A tyrosine stands on one helix of molybdopterin synthase from Methanosarcinales archaeon ANME-1 ERB7, with nonpolar and charged side chains around it. That surface is the target for a nanobody. The structures and outcomes described here all come from assessing computer-built interfaces, so every effect on binding is a prediction.

The target sequence: MITEQDISIDGAVRAMKKSDIGAIVTFIGAVRADEGLKGMAVEIKDNAQAELEQLKRDAVDTFDIEAVEIIHRHGLLEVGDDIVAILVGAKHRTEAFRACEYLIDLLRINETIRLKELR

The starting nanobody: QVQLQESGGGLVQPGGSLRLSCAASGTESMLGPFGWYRQAPGKERELVASIPRNGRGTYAESVEGRFTISRDNVKNTLYLQMNSLKPEDTAMYYCRDQVYGSWGQGTQVTVSS

In silico complex, binder last:
């Protein structure tokens, strides 16, 4: 899901809970207060939503996990704002951690979503 | 479970080319996506390119159009063709099995005038 709105982590976790899920791993990327950094511009292409859905399907097909949710903001973000939340639900924690790291790595090089530091 | 060995690094002039290889061994090698990562001194390790078992590679913006990731599932080998090399490409390059998380020991690439 791509949105300009603040990310509700509690809402996303509650929506993912199911009897088959014994572990939920959550990653939150936020704009850090680095020296000279004033904010972040997040730019998206028209196919960004479709590419996110494909990445979620690829993760479910590749890892032994039950659910994936990706919530990515776009537009102008300030220091301290959440940029992205990735949630992975699985029966056991090892697969959830692995799939979450894979998703983080692939999102960082995703051509349809680009982050630019504002200084 | 999966052992990875990189090779093909070296010293090259700007504008030059290198081809990195990563030999995978062990049970179930080369079944999932693999990535090439790099780490320059004082920086975090970063994903440079990723390739699924079947399909085309995905690339970091900094290397797109210059680097090509490929894999040979018969030889269990991952490749990175690096063209038009720049000094900023200087780093230790690592291959990684992105399902099991295994890392190679790395191969140094140095681009200097």
């Amino acid at each position: 899901m791509i949105t300009e709105q603040d990310i509700s982590i509690d809402g996303a976790v509650r929506a993912m809970k199911k009897s088959d899920i014994g572990a939920i791993v959550t990653f939150i990327g936020a704009v850090r207060a680095d020296e000279g950094l004033k904010g972040m511009a997040v730019e998206i292409k028209d196919n960004a939503q479709a590419e996110l859905e494909q990445l979620k399907r690829d993760a479910v097909d590749t890892f032994d996990i039950e659910a994936v949710e990706i919530i990515h903001r776009h537009g102008l973000l300030e220091v301290g704002d959440d940029i992205v939340a990735i949630l992975v639900g699985a029966k056991h924690r090892t697969e959830a951690f692995r799939a979450c790291e894979y998703l983080i790595d692939l999102l960082r090089i995703n051509e349809t979503i680009r982050l630019k530091e504002l200084r | 479970q999966v052992q990875l060995q990189e090779s093909g690094g070296g010293l090259v002039q700007p504008g030059g080319s290198l081809r990195l290889s990563c030999a995978a061994s062990g049970t179930e090698s080369m079944l999932g996506p693999f990535g090439w990562y790099r780490q320059a001194p004082g920086k975090e390790r970063e994903l440079v390119a990723s390739i699924p078992r079947n399909g085309r590679g995905t690339y970091a913006e900094s290397v797109e159009g210059r680097f090509t990731i490929s894999r040979d599932n018969v030889k269990n080998t991952l490749y990175l063709q690096m063209n038009s090399l720049k000094p900023e490409d200087t780093a230790m390059y690592y291959c990684r099995d992105q399902v099991y998380g295994s890392w190679g020991q790395g191969t140094q690439v140095t681009v200097s005038s």

Residues are numbered consecutively along each chain, without an antibody numbering scheme. Each step mutates the best design so far and is compared with it.

In the starting model, the binder's Pro33 in CDR1 and Gln98 in CDR3 lie against the target's Tyr102. The binder's framework Tyr37 hydrogen bonds to target Asp105, and its Leu47 rests on target Asp105 and Ile109.

What happens when the binder's CDR2 takes serine 50 to arginine and tyrosine 59 to tryptophan? The variant ranks far lower. Ser50 sits against the target's Leu106, while Tyr59 only grazes target Ile109. The mutant cannot be placed reliably, so its contacts are unknown, but a long, charged side chain may fit poorly where a small one meets a leucine.

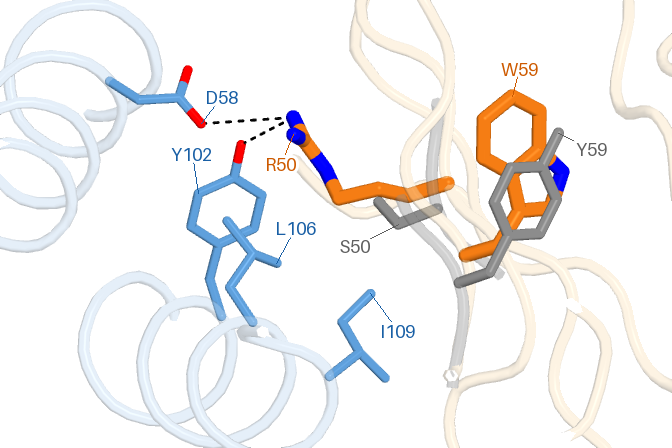
Serine 50 to arginine and tyrosine 59 to tryptophan near target Leu106 and Ile109, with old side chains in gray, new ones in orange and target residues in blue. Here and below, any dashes link polar atoms that lie close in one sampled model; the discussion ignores those that don't recur across predictions.

How does the binder fare with arginine 96 to isoleucine and glutamine 98 to glutamate in CDR3? It underperforms badly in silico. Arg96 forms a salt bridge with the target's Glu101, and Gln98 leans on target Tyr102. No dependable pose emerges for the mutant. Removing a positive charge and adding a negative one plausibly clashes with the target's acidic Glu101 and Asp105.

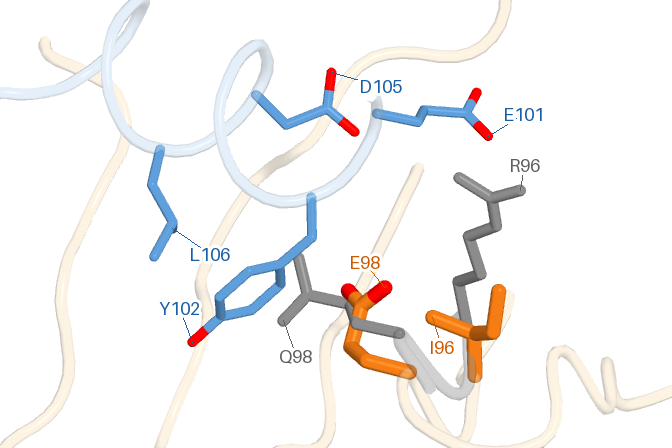
Arginine 96 to isoleucine and glutamine 98 to glutamate, with target Glu101, Tyr102 and Asp105.

What about valine 99 to threonine with glycine 101 to leucine, further along CDR3? This pair ranks lower. Both original residues only skim the target, whereas the new Thr99 settles against target Thr62 and the new Leu101 against target Arg98 and Glu101. The added contact does not explain the decline.

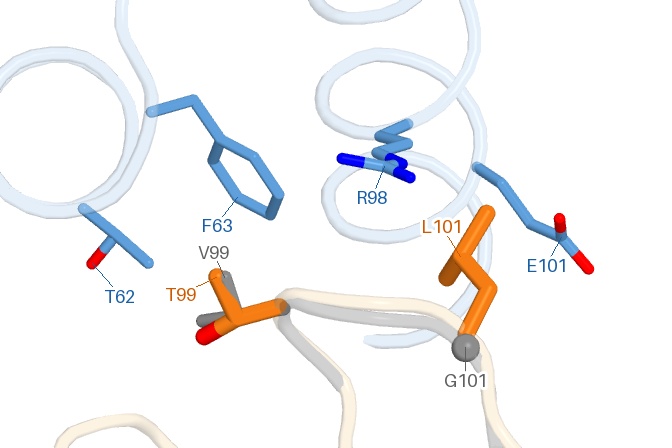
Valine 99 to threonine and glycine 101 to leucine, with target Thr62, Arg98 and Glu101.

Where do threonine 58 to serine in CDR2 and arginine 96 to asparagine in CDR3 leave the binder? They leave it ranked lower. Without threonine's methyl group, binder position 58 goes from resting on the target's Ile109 to brushing it and Leu106. Asn96, shorter and uncharged, loses the salt bridge to target Glu101. Either loss could be responsible.

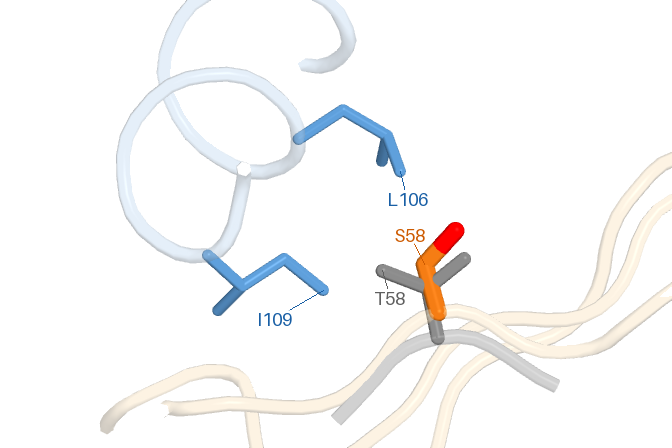
Threonine 58 to serine, with target Leu106 and Ile109.

Suppose CDR3 takes glutamine 98 to lysine and valine 99 to aspartate: what follows? The design falls far down the ranking. The binder's Gln98 lies on target Tyr102, and its Val99 lightly touches target Thr62, Phe63 and Arg98. The mutant's placement is uncertain, though charges may be costly to bury beside these aromatic rings.

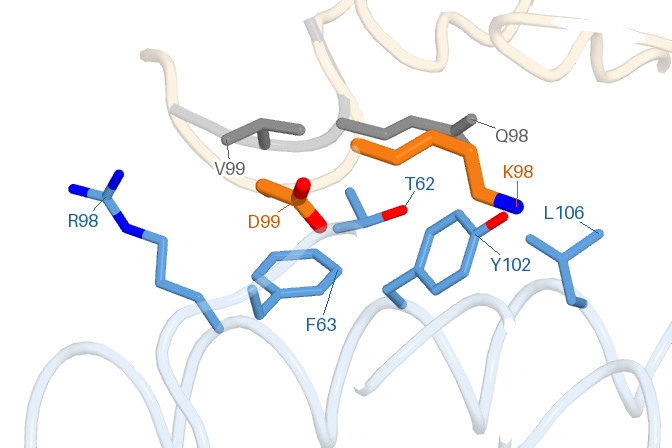
Glutamine 98 to lysine and valine 99 to aspartate, laid onto the earlier pose near target Thr62, Phe63 and Tyr102.

What comes of valine 99 to isoleucine and tyrosine 100 to tryptophan in the same loop? The variant underperforms in silico. Ile99 makes firmer contact with the target's Thr62, but Trp100 lacks the backbone hydrogen bond that Tyr100 makes to target Arg98. The binder's Glu61 also stops lying against target Arg114. Larger side chains may shift the loop unfavorably.

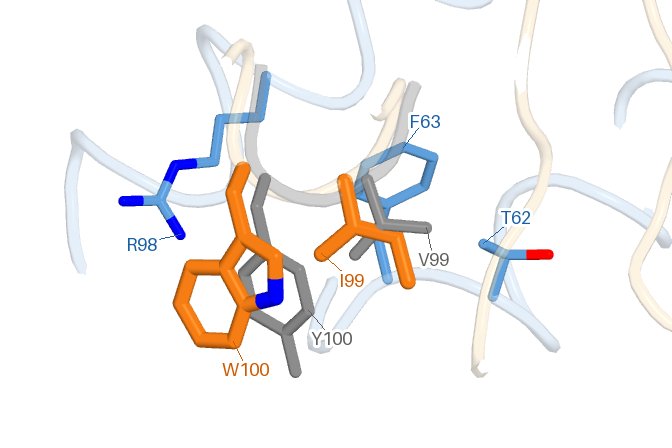
Valine 99 to isoleucine and tyrosine 100 to tryptophan, with target Thr62, Phe63 and Arg98.

How do threonine 58 to arginine in CDR2 and tyrosine 100 to serine in CDR3 compare? Together they outperform the starting design in silico, and both are kept. The binder's Arg58 trades close contact with target Ile109 for a light reach across target Glu51, Gln54, Leu55, Leu106 and Ile109. Ser100 retains the backbone hydrogen bond to target Arg98, which evidently needs no aromatic ring. The binder's Arg53 gains a hydrogen bond to the backbone of target Asp61, while its Ala60 and Glu61 ease away from target Ile109 and Arg114. The gain cannot be assigned to either mutation alone.

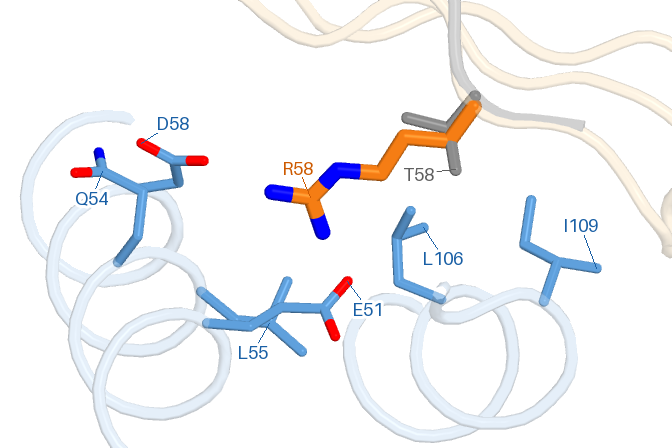
Threonine 58 to arginine, with target Glu51, Gln54, Leu55, Leu106 and Ile109.

What is the effect of glutamine 98 to phenylalanine and valine 99 to proline in CDR3? The design ranks higher, and both mutations carry forward. The binder's Phe98 covers target Leu106 as well as Tyr102, and an aromatic ring seems well matched to that nonpolar pair. Pro99 rests on target Thr62, whereas Val99 had come to lie on Phe63. Elsewhere, the binder's Leu47 reaches target Leu106 and its Arg56 pairs with target Glu111, although Ser50 and Ser100 lose their holds on target Leu106 and Arg98.

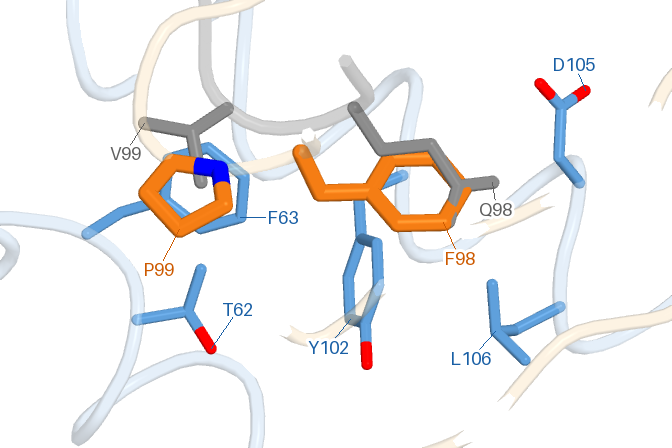
Glutamine 98 to phenylalanine and valine 99 to proline, with target Thr62, Phe63, Tyr102 and Leu106.

What happens with arginine 56 to histidine in CDR2 and phenylalanine 98 to threonine in CDR3? The result ranks much lower. His56 offers the target's Glu111 a hydrogen bond in place of a salt bridge. The binder's Thr98 touches target Phe63 and Tyr102 but misses Leu106, as Leu47 now does too. A salt bridge from binder Glu64 to target Arg114 also disappears. Weaker charge pairing and less nonpolar cover may both contribute.

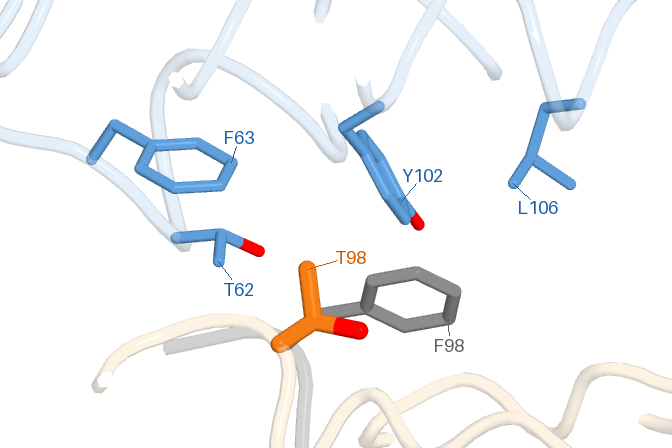
Phenylalanine 98 to threonine, with target Phe63, Tyr102 and Leu106.

And if the mutations are arginine 53 to lysine in CDR2 and phenylalanine 98 to proline? The variant underperforms by a wide margin in silico. Lys53 drops the hydrogen bond to the backbone of target Asp61, and the binder's Pro98 meets target Phe63 and Tyr102 without reaching Leu106. Binder Glu64 loses its salt bridge. Binder Pro99 gains contact with target Phe63 and Ser100 regains its backbone bond, but these apparently do not compensate.

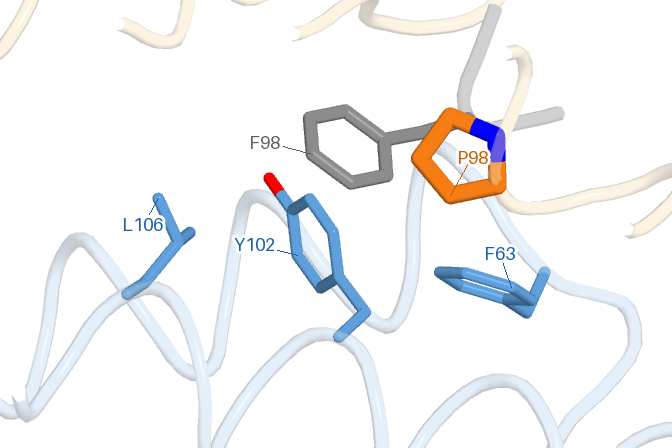
Phenylalanine 98 to proline, with target Phe63, Tyr102 and Leu106.

How does the binder respond to proline 33 to glycine in CDR1 and serine 100 to methionine in CDR3? Its rank is about the same, and neither mutation is kept. Gly33 gives up proline's contact with target Tyr102 and only grazes Thr62, while Met100 restores the backbone hydrogen bond to target Arg98. The binder's Arg58 and Glu61 form salt bridges with target Asp58 and Arg114, as its Arg53, Arg56 and Glu64 lose their polar links. These exchanges may cancel out.

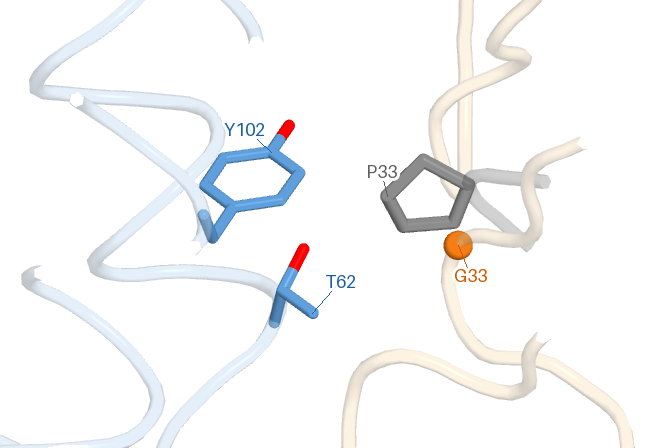
Proline 33 to glycine, with target Thr62 and Tyr102.

What do proline 33 to threonine and proline 99 to alanine, in CDR1 and CDR3, bring about? They leave the ranking essentially level, so the best design so far stands. Thr33 stays against the target's Thr62 and Tyr102 and adds hydrogen bonds to both. Ala99 exchanges contact with target Thr62 for a backbone hydrogen bond to target Arg98. Binder Ser50, Pro52 and Arg58 draw closer to the target, but binder Arg53, Arg56 and Glu64 again lose their partners, perhaps offsetting the gains.

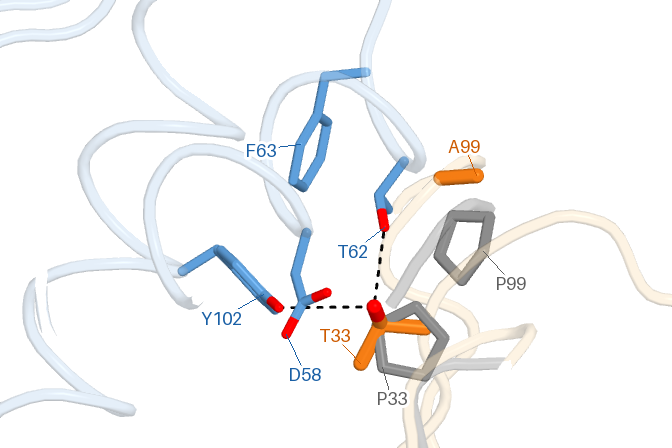
Proline 33 to threonine and proline 99 to alanine, with target Thr62, Phe63 and Tyr102.

Where does the design land with arginine 53 to leucine and phenylalanine 98 to leucine? It ranks lower. The binder's Leu53 has no side-chain donor for the backbone of target Asp61, and its Leu98 keeps target Tyr102 but loses Leu106. Nonpolar character alone may be insufficient at binder position 98, though the accompanying mutation clouds that inference.

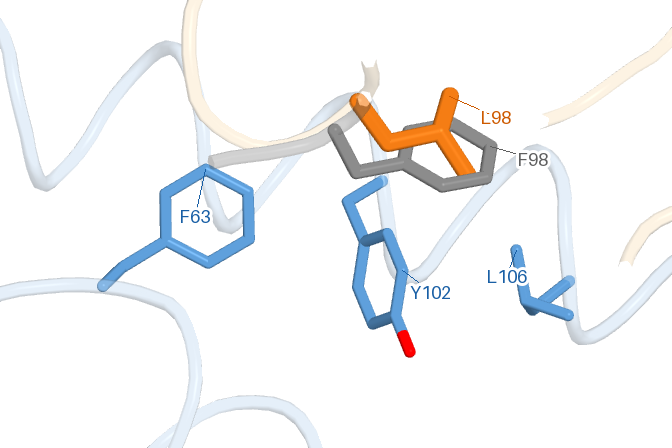
Phenylalanine 98 to leucine, with target Phe63, Tyr102 and Leu106.

What about phenylalanine 98 to alanine and serine 100 to alanine, both in CDR3? The variant ranks far below the best design so far. The binder's Ala98 scarcely reaches target Phe63 and Tyr102 and leaves Leu106 altogether. Ala100 makes the backbone hydrogen bond to target Arg98, and methionine there was tolerated in another pair, so the missing ring is the likelier cause.

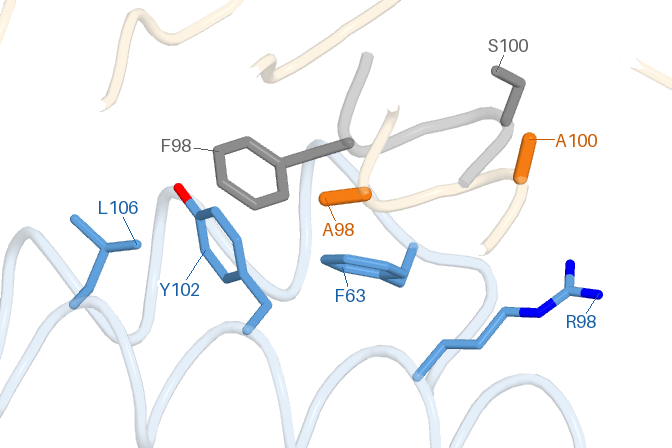
Phenylalanine 98 to alanine and serine 100 to alanine, with target Phe63, Arg98, Tyr102 and Leu106.

How do proline 33 to threonine in CDR1 and proline 52 to threonine in CDR2 perform together? They outperform the best design so far in silico, and both are retained. Thr33 keeps proline's contacts with target Thr62 and Tyr102 and adds a hydrogen bond to Thr62. Thr52 sits against target Asp58, which Pro52 only brushed. The binder's Arg56 and Arg58 both form salt bridges with that aspartate, and Arg56 also lies along target Gln54. Binder Arg53, Arg56 and Glu64 give up their links to target Asp61, Glu111 and Arg114. Since Thr33 brought no gain alongside Ala99, Thr52 may help by letting CDR2 settle around the aspartate, but it is never tested alone.

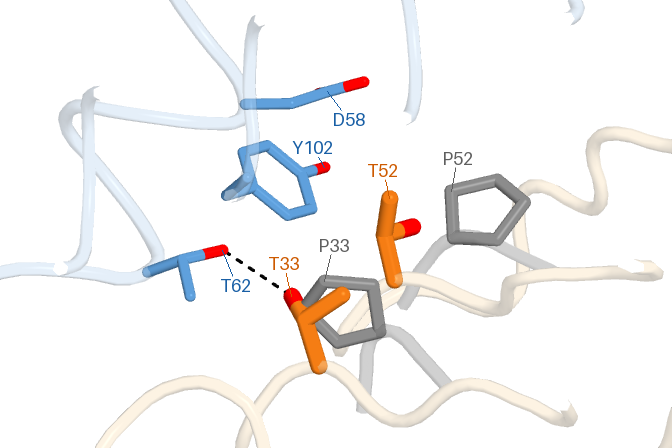
Proline 33 to threonine and proline 52 to threonine, with target Asp58, Thr62 and Tyr102.

What follows from serine 50 to lysine and arginine 58 to methionine within CDR2? The design underperforms heavily in silico. Lys50 presses on target Leu106, which Ser50 now only skims, and takes over the salt bridge from binder Arg58 to target Asp58. Met58 spreads across target Leu55, Leu106, Ile109 and Asn110, while binder Thr52 loses the aspartate. The new contacts look favorable, but as with arginine earlier, a long, charged residue at binder position 50 may crowd the interface.

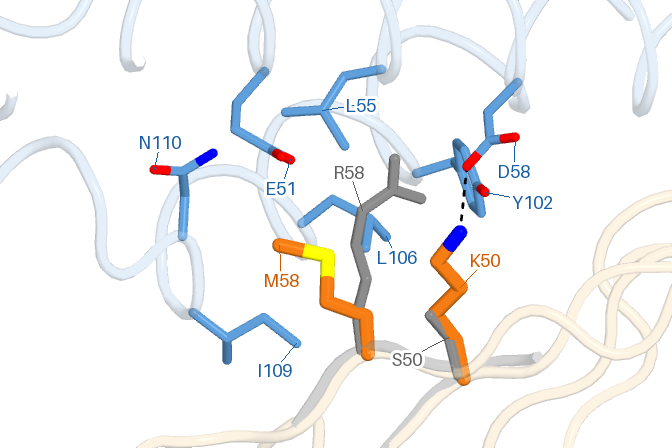
Serine 50 to lysine and arginine 58 to methionine, with target Leu55, Asp58, Leu106 and Ile109.

How does arginine 58 to tryptophan fare alongside phenylalanine 98 to leucine? The pair ranks much lower. The binder's Trp58 covers target Glu51, Gln54, Leu55 and Leu106, but offers target Asp58 a hydrogen bond instead of a salt bridge. Its Leu98 keeps target Tyr102 and loses Phe63, which Phe98 reaches in the current pose. Binder Glu61 also approaches the like-charged target Glu111. Losing the phenylalanine ring is a plausible cost, though tryptophan's share is unresolved.

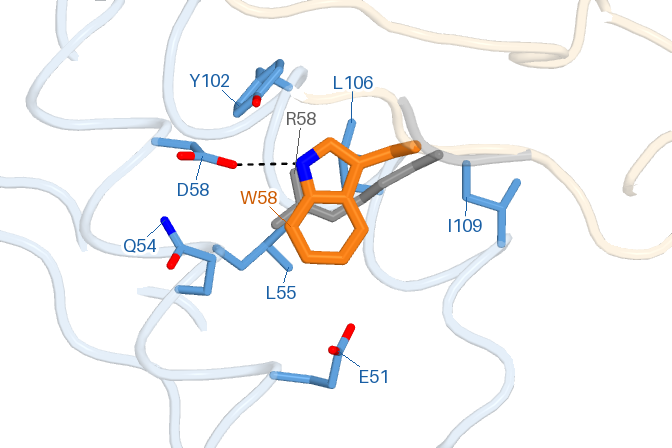
Arginine 58 to tryptophan, with target Glu51, Gln54, Leu55, Asp58 and Leu106.

What happens when arginine 58 to methionine is paired with glycine 101 to alanine in CDR3? The rank hardly moves, and neither mutation is adopted. The binder's Met58 gives up the salt bridge to target Asp58 and lies on target Leu55 and Leu106. Ala101 rests against target Arg98, while binder Ser100 loses its backbone bond there. Methionine thus seems tolerable, which points to Lys50 as the main liability in the earlier methionine pair.

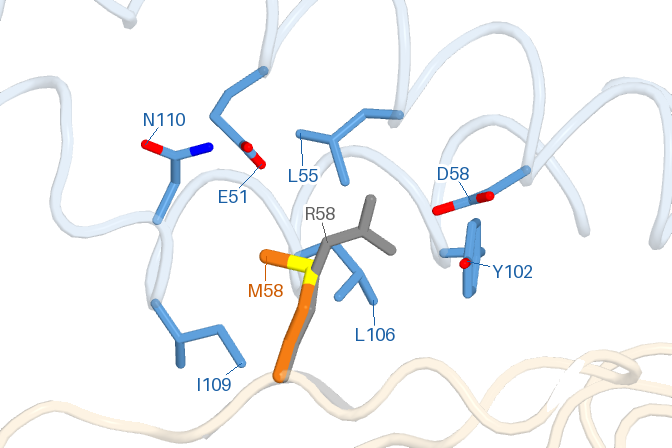
Arginine 58 to methionine, with target Leu55, Asp58 and Leu106.

What is the effect of serine 29 to alanine and methionine 30 to arginine in CDR1? The variant ranks about the same and is not kept. Neither position has a lasting contact with the target before or after mutation, which probably explains why even an added charge matters little.

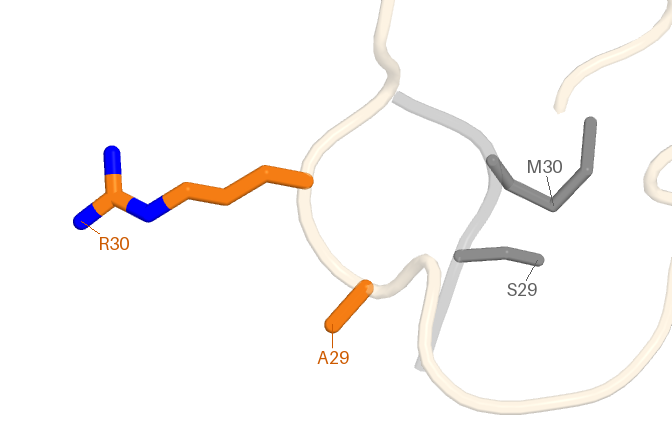
Serine 29 to alanine and methionine 30 to arginine, with the old binder laid onto the new pose and no target residue close enough to draw.

The best design overall carries proline 33 to threonine, proline 52 to threonine, threonine 58 to arginine, glutamine 98 to phenylalanine, valine 99 to proline and tyrosine 100 to serine. It ranks far higher than the start, and its interface is predicted with confidence.

Its sequence: QVQLQESGGGLVQPGGSLRLSCAASGTESMLGTFGWYRQAPGKERELVASITRNGRGRYAESVEGRFTISRDNVKNTLYLQMNSLKPEDTAMYYCRDFPSGSWGQGTQVTVSS

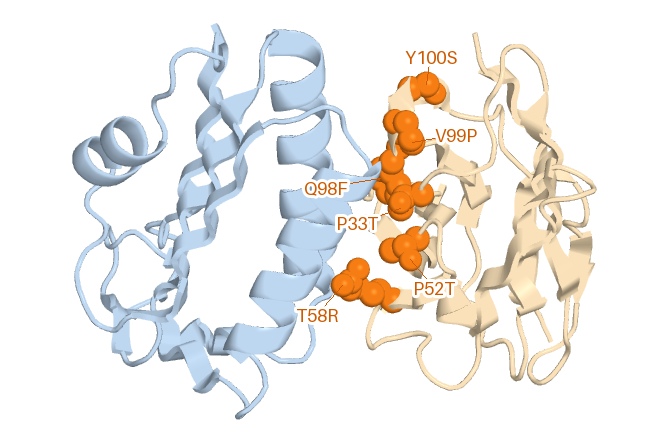
The whole final complex, with the target in pale blue, the binder in pale orange and side chains that differ from the start as orange spheres.

Against this target, the predictions favor an aromatic ring at binder position 98, next to target Phe63 and Tyr102, flanked by compact Thr33 and Pro99 against target Thr62. The framework adds Tyr37, hydrogen bonded to target Asp105, and Leu47 and Ala60 on the nonpolar patch of target Leu106 and Ile109. Binder position 100 meets target Arg98 through its backbone, so serine suffices.

Around this core, the models favor complementary charges: binder Arg96 for target Glu101, binder Glu61 for target Arg114, and binder Arg56 and Arg58 for target Asp58, with Thr52 alongside. Binder position 58 also appears to accept methionine lying on the target's leucines.

The predictions argue against long, positive side chains at binder position 50, removing Arg96, charges at binder positions 98 and 99, and replacing Phe98 with anything smaller. Each caution rests on paired mutations, and several variants show that extra contact alone does not raise a design's predicted standing.